Student: The target is a TnpB family RNA-guided endonuclease from Bacillota, possibly just one domain of it: MEQSFKYRIYPNKMQKEQLSNMFGCVRFVYNYYLNKRIEIYKTDKSSFGYTKCSADLTKLKKQTEYEWLNKVDSTALQSSLKNLDTALKYFFEQPKFGFPKFKSKKTHSYSYTTKYTNGNIELTNKQIKLPKLGFVKIKVSRSIQGRILSATVS

The starting design is an 89-residue minibinder: MKYKIYLFFDIGYVMILLPPDITDEEIKEFKKSELFKKIMEVLEEAKEEKGVEVKPTVFRTPQGVFILLGKKLPEEYKERVKKIFKENQ

Computed backbone of the complex, before any changes:
């Protein structure tokens, strides 16, 4: 059985700067690949789904112009690609949901999701370890029983 | 027709993309075209033989006007639709 818990975190100055960077990078990846999927629609090429976007992102990070993407949590970037895939599926299945919109700083809700793998997320009474942030001060109002599957930071 | 039309397949759907500034009258004219009729004949055959969902629906978006034609189209029918699209442009 899966449960959701909401806690407040208290990042220091350097962690706040990194969080701002995280939010910008997930927005960039979402927009970059939304544009790329639209451009593919105008060619004879195969559809450009999550798996192809993920592989392309790995190549993109190696380019000098995009190496700054390596400074943030890669799982958060992958989650952004899955969010895009889901948004397109919703549109195609029920068009009243609308076509996915490009995200902007003004209209974008600042959040990202990361996923537990090999101890990358750790929670104590006082701190939470998050990828590329280290240990962030947290107020734990309820104890957690079981394993952490993911974390959404907003 | 004086506008670019694109045929594409994504997430199991067969779609046509029209320019964002296309008028409602131009869409109506496109739906009467031999291109559109021939594509729909293949999709109706696929519906009857393979249970493909066929429910053409038009959506306006800032990126263009999408026409959903169907979903879960088997590969052999995709190739027939692609051929019709290329031959009737």
């Amino acid at each position: 059985m899966e449960q959701s818990f909401k806690y407040r975190i208290y990042p220091n100055k350097m962690q706040k700067e990194q969080l701002s960077n995280m939010f910008g990078c997930v927005r960039f990846v979402y927009n970059y690949y939304l544009n790329k999927r639209i451009e593919i629609y105008k060619t004879d090429k195969s559809s450009f789904g999550y798996t192809k976007c993920s592989a392309d992102l790995t190549k993109l990070k190696k380019q000098t112009e995009y190496e700054w993407l390596n400074k943030v949590d890669s799982t958060a970037l992958q989650s952004s690609l899955k969010n895009l895939d889901t948004a397109l599926k919703y549109f195609f299945e029920q068009p009243k949901f609308g076509f996915p919109k490009f995200k902007s700083k003004k209209t974008h809700s600042y959040s990202y999701t990361t996923k537990y793998t090999n101890g990358n997320i750790e929670l104590t009474n006082k701190q939470i370890k998050l990828p590329k942030l280290g240990f962030v001060k947290i107020k734990v109002s309820r104890s957690i029983q079981g394993r952490i599957l993911s974390a959404t930071v907003s | 027709m004086k506008y670019k039309i694109y045929l594409f397949f994504d997430i199991g759907y067969v779609m046509i993309l029209l320019p964002p500034d296309i008028t409602d009258e131009e869409i109506k004219e496109f739906k009467k075209s031999e291109l559109f009729k021939k594509i729909m004949e293949v999709l109706e055959e696929a519906k009857e033989e393979k249970g493909v969902e066929v429910k053409p629906t038009v959506f306006r978006t800032p990126q263009g006007v999408f026409i959903l034609l169907g979903k879960k189209l088997p590969e052999e029918y995709k190739e027939r639709v692609k051929k019709i699209f290329k031959e009737n442009q």

Where do they meet?

Tutor: Every structure and binding outcome here is a computer prediction, with nothing measured. The target offers helical stretches bearing R37, I38, Y41 and K42, and D85 through E93, followed by a loop with P95, F97 and F99. The binder lays a four-stranded sheet against this surface, which is rich in aromatic rings.

Student: What does L7→F/L68→M do to the binder?

Tutor: It is predicted to diminish binding, and no reliable pose emerges. Binder L7, on strand 1, only grazed target Y41 and T43, while L68, on strand 4, grazed F92. Such faint contacts don't explain the loss.

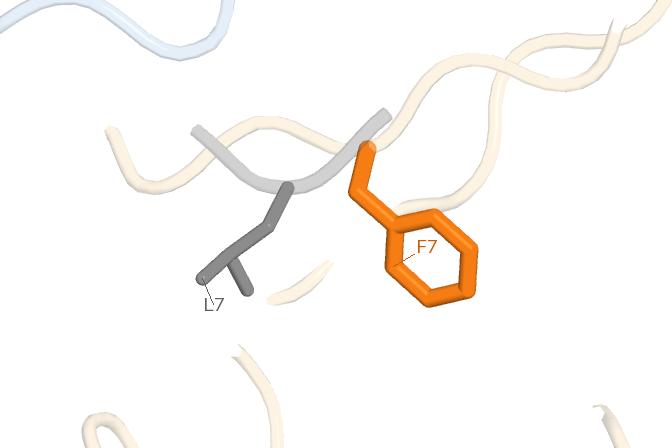
L7→F, with no target residue near enough to draw; close-ups show old side chains in gray, new ones in orange and target residues in blue. In every panel, a dashed line is a polar contact in that particular model; the discussion ignores those that don't recur across predictions.

Student: And M15→F?

Tutor: Predicted binding is about unchanged. On strand 2, methionine lay against target F92, and the ring reaches Y41 as well. The added contact brings no clear benefit, so the starting design stays.

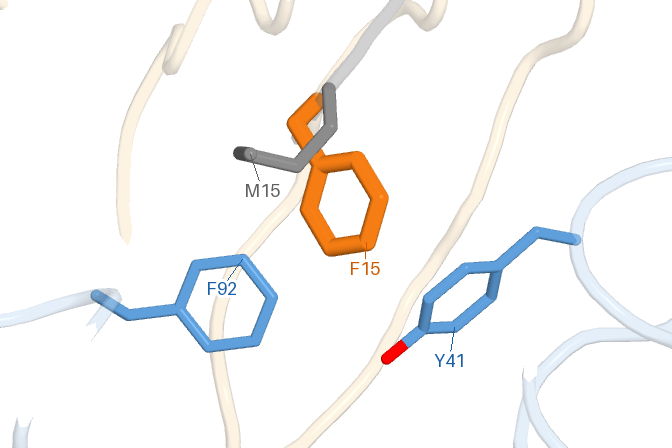
M15→F beside target Y41 and F92.

Student: What about D10→S/F59→L?

Tutor: Binding is predicted to diminish sharply, with no trustworthy pose. Binder D10, on strand 1, formed a salt bridge with target R37 and a hydrogen bond with Y41, while F59, on strand 3, rested on F91 and P95. Serine lacks the charge and leucine the ring, and either could matter.

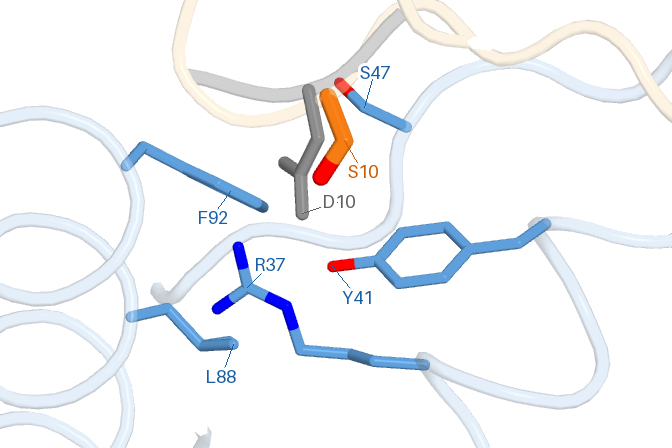
D10→S, overlaid on the earlier pose, near target R37, Y41 and F92.

Student: How does D10→P/F66→L fare?

Tutor: The pair is predicted to diminish binding, leaving the pose uncertain. Proline cannot form a salt bridge and tends to disrupt strands. On strand 4, leucine may fill less of the space F66 occupied among target Y41, F91 and F99.

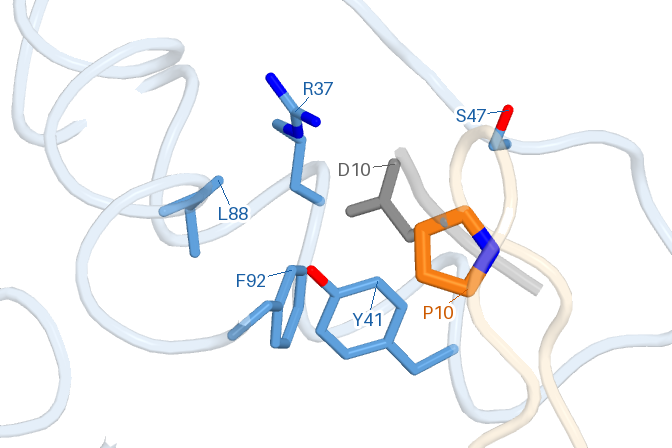
D10→P, overlaid on the earlier pose, near target R37, Y41 and F92.

Student: What happens with F59→R/Q63→N?

Tutor: This is predicted to boost binding, and it becomes the best design so far. Binder R59 still lies against target F91 and P95, but adds hydrogen bonds to the backbone of F91, P95 and F97. Arginine suits the exposed carbonyls where a helix ends. In a binder loop, N63 keeps glutamine's contact with target F99 and loses I38. Elsewhere, binder L68 meets F92, and K71 forms a salt bridge with E93. The backbone bonds are a plausible cause, though the edits come together.

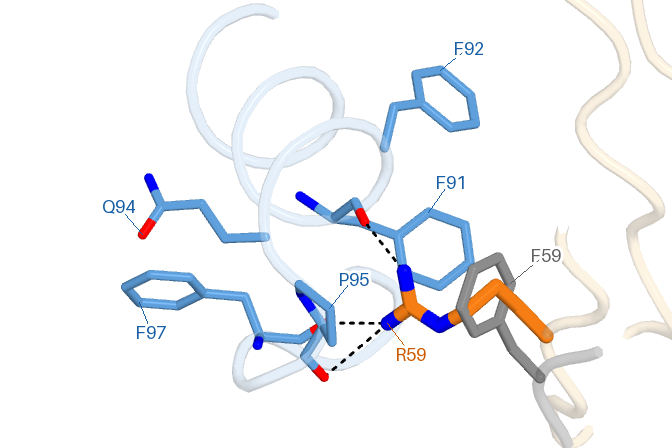
F59→R among target F91, P95 and F97.

Student: What does F8→Y do on that background?

Tutor: It is predicted to diminish binding greatly, and no dependable pose remains. Binder F8, on strand 1, sat against target Y41. Tyrosine adds only a hydroxyl, which suggests little room there for extra length or a polar tip.

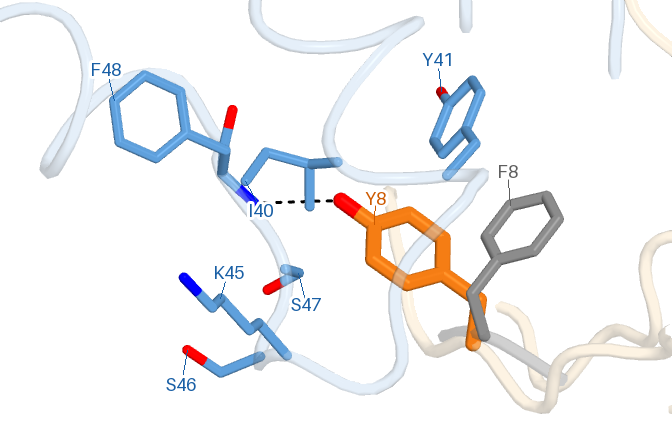
F8→Y near target I40, Y41 and S47.

Student: And F8→S/N63→D?

Tutor: Predicted binding diminishes steeply, without a credible pose. Serine puts a polar group where the ring met target Y41, and aspartate brings a charge beside F99. Either may be unwelcome against an aromatic face.

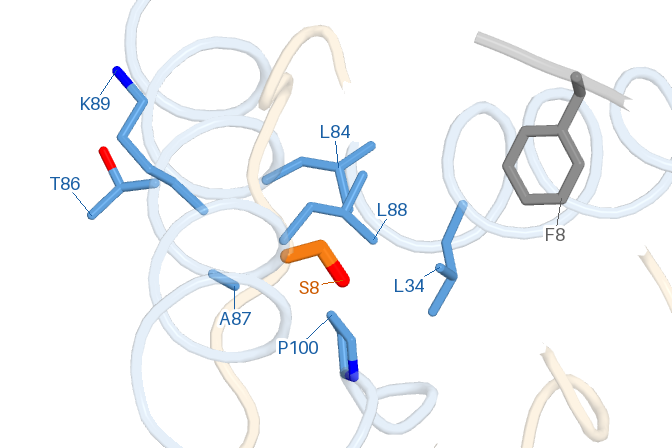
F8→S, overlaid on the earlier pose, with target L34, L84 and L88 among the residues drawn.

Student: How about R59→W/F66→Q?

Tutor: These edits are predicted to diminish binding. The binder shifts to a different pose, where both new residues merely brush target S4. Arginine's backbone bonds and phenylalanine's aromatic contacts are gone, so the original site presumably holds it less well.

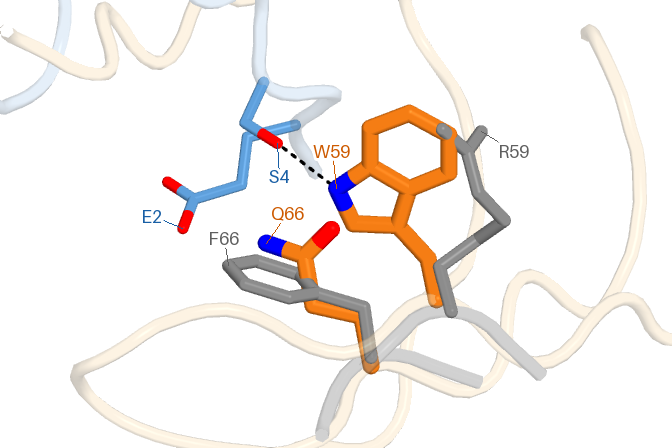
R59→W/F66→Q near target E2 and S4, with the old binder laid onto the new pose.

Student: What comes of F85→N?

Tutor: Binding is predicted to hold roughly steady, and the edit isn't kept. On the binder's third helix, either residue hardly reaches target D44, so this position seems peripheral.

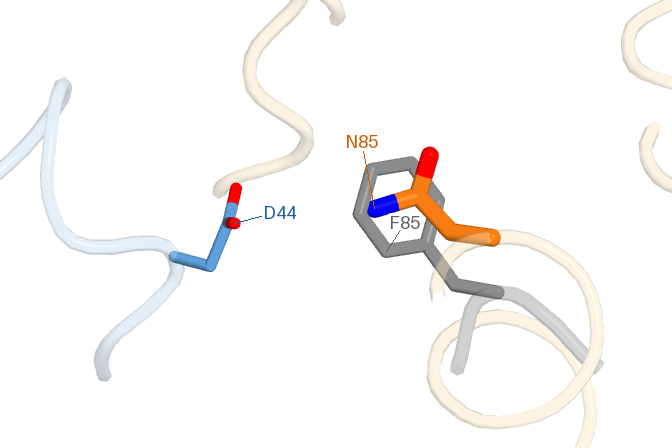
F85→N near target D44.

Student: And Y6→E/F66→I?

Tutor: Together they are predicted to diminish binding severely, with no reliable pose. Binder Y6, on strand 1, leaned on target K42. Glutamate could in principle pair with lysine, but it gives up the ring's broad surface, as isoleucine does at 66. The two effects can't be separated.

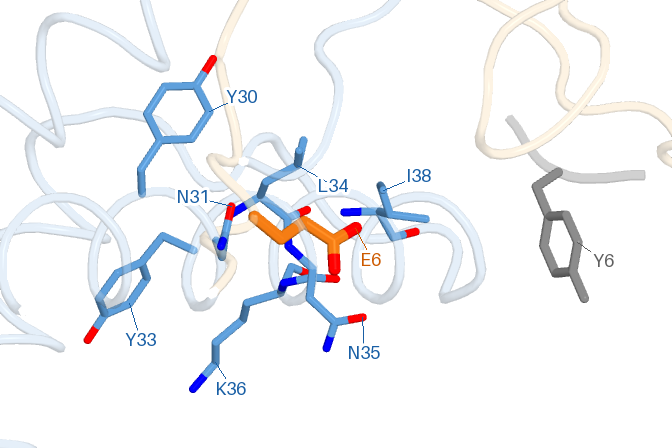
Y6→E, overlaid on the earlier pose, with target Y30, L34 and I38 among the residues drawn.

Student: What about F8→M/D10→L?

Tutor: Binding is predicted to diminish greatly, and the pose is unresolved. Methionine replaces the ring beside target Y41, while leucine can reproduce neither aspartate's salt bridge to R37 nor its hydrogen bond to Y41. Those lost bonds are a likely contributor.

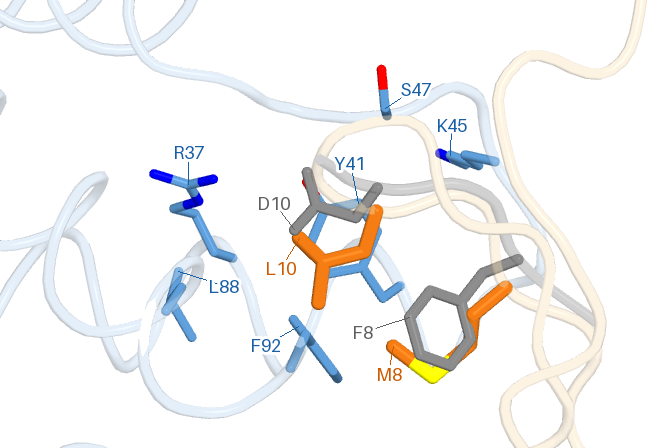
F8→M/D10→L near target R37, Y41 and F92.

Student: How does F8→A turn out?

Tutor: It is predicted to boost binding greatly, making this the best design so far. Alanine still touches target Y41, and binder M15 now reaches that ring too. A small nonpolar side chain may let the sheet settle more comfortably around Y41. That fits the loss with tyrosine; serine is also small, but it is polar and came with another edit.

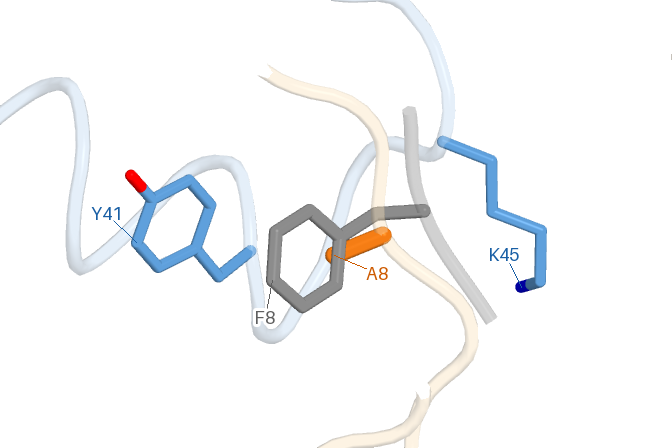
F8→A beside target Y41 and K45.

Student: What does I11→H/R59→K do?

Tutor: Predicted binding barely moves, so neither edit is adopted. In the loop after strand 1, isoleucine touched target L88, K89 and F92. Histidine keeps those contacts and hydrogen-bonds to the side chain and backbone of D85. Lysine bonds to the backbone of F91, Q94 and F97 but leaves P95, and binder M15 loses Y41. Gains and losses may cancel.

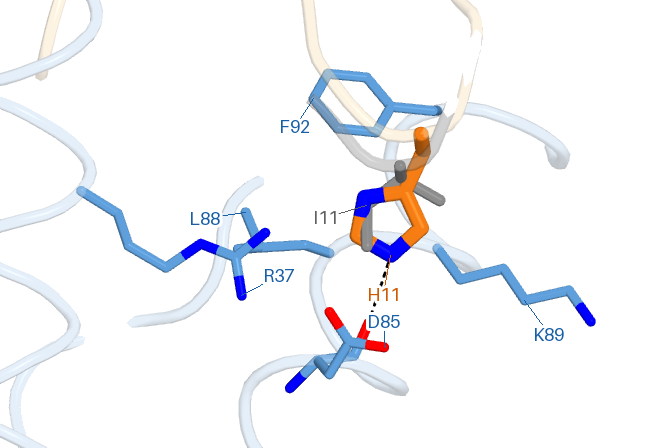
I11→H among target D85, L88, K89 and F92.

Student: And Y6→G/I11→R?

Tutor: A large drop in binding is predicted, with no trustworthy pose. Glycine removes the side chain that met target K42 and may loosen the strand. Arginine brings positive charge near target K89 and R37, where repulsion is possible.

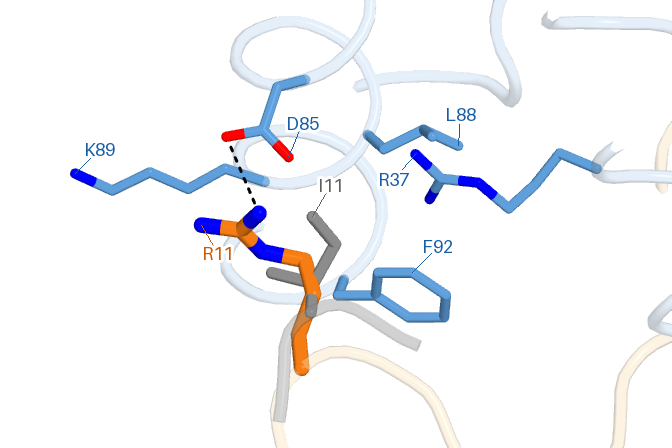
I11→R near target R37, D85 and K89.

Student: What happens with D10→F/Y13→R?

Tutor: The combination is predicted to diminish binding sharply, and no convincing pose appears. Phenylalanine forfeits the salt bridge to target R37. On strand 2, arginine replaces a ring that lay on F92 and E93. Every design replacing D10 has fared worse, though always with a second edit.

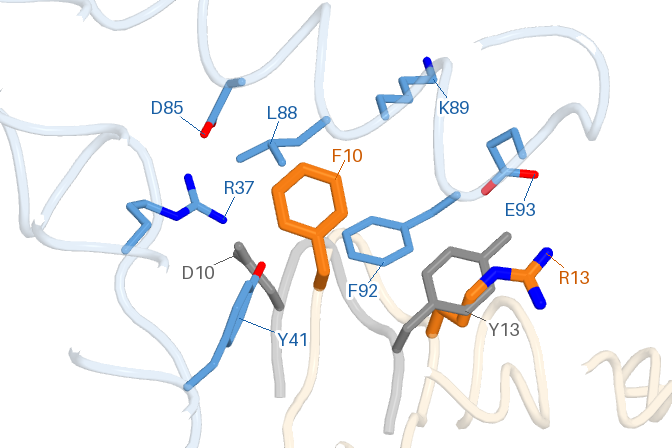
D10→F/Y13→R near target R37, Y41, F92 and E93.

Student: How about R59→H/F66→W?

Tutor: This is predicted to diminish binding. Tryptophan retains the contacts with target Y41, F91 and F99, while the shorter histidine touches F91 and P95 without arginine's backbone bonds. Binder L68 gains P95, and M15 loses Y41. The missing bonds may explain the decline, though tryptophan's bulk could contribute.

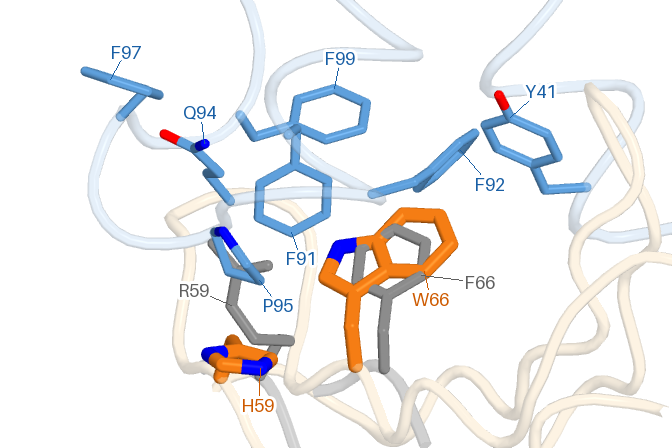
R59→H/F66→W among target Y41, F91, P95 and F99.

Student: And I11→H/M15→F?

Tutor: The pair is predicted to boost binding, and both edits are kept. Histidine again adds hydrogen bonds to target D85, this time with binder R59 intact. F15 touches Y41 and F92, as methionine did, perhaps fitting more snugly. Binder L17 also gains Y41, and N63 reaches I38. Each edit appeared earlier in a design with little predicted change, so context seems to matter, and neither gets sole credit.

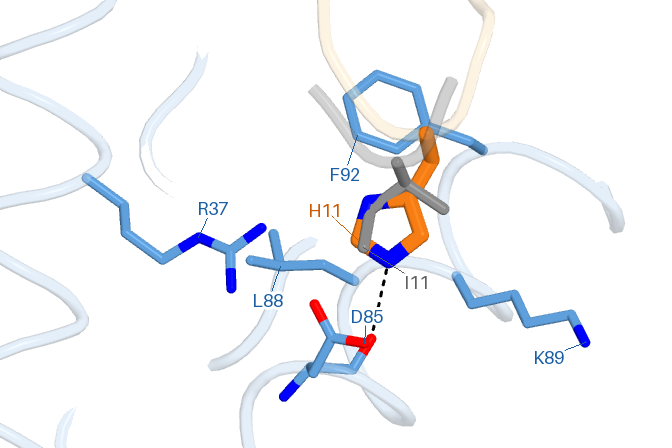
I11→H among target D85, L88, K89 and F92.

Student: Which design is best overall?

Tutor: That last one, carrying F8→A/I11→H/M15→F/F59→R/Q63→N. It has a confidently modelled interface and is predicted to bind far better than the start: MKYKIYLAFDHGYVFILLPPDITDEEIKEFKKSELFKKIMEVLEEAKEEKGVEVKPTVRRTPNGVFILLGKKLPEEYKERVKKIFKENQ

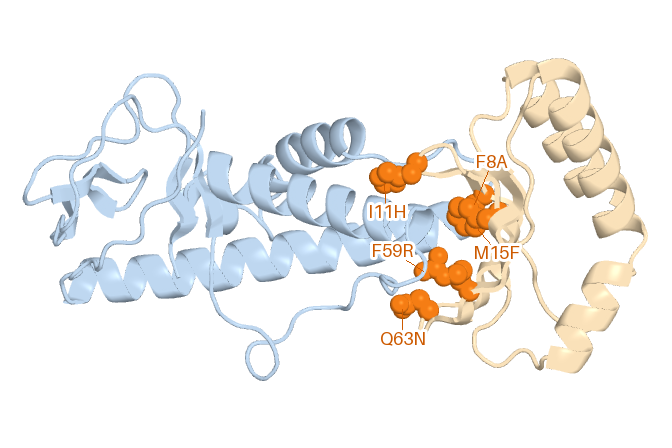
The final complex, with the target in pale blue, the binder in pale orange and side chains that differ from the start as orange spheres.

Student: So what does this target want from a binder?

Tutor: The predictions favor a sheet that covers target Y41, F91, F92 and F99, with rings at binder positions 13, 15 and 66 and a small nonpolar residue at 8. Binder Y6 adds contact with target K42. Around that core, they favor polar partners: aspartate at 10 for target R37 and Y41, histidine at 11 for D85, and a long, positive hydrogen-bond donor at 59 for the backbone from F91 to F97.

They argue most directly against tyrosine at 8. They also discourage replacing D10, giving up the rings at 6 and 66, or putting a ring at 59, though that evidence comes from paired edits.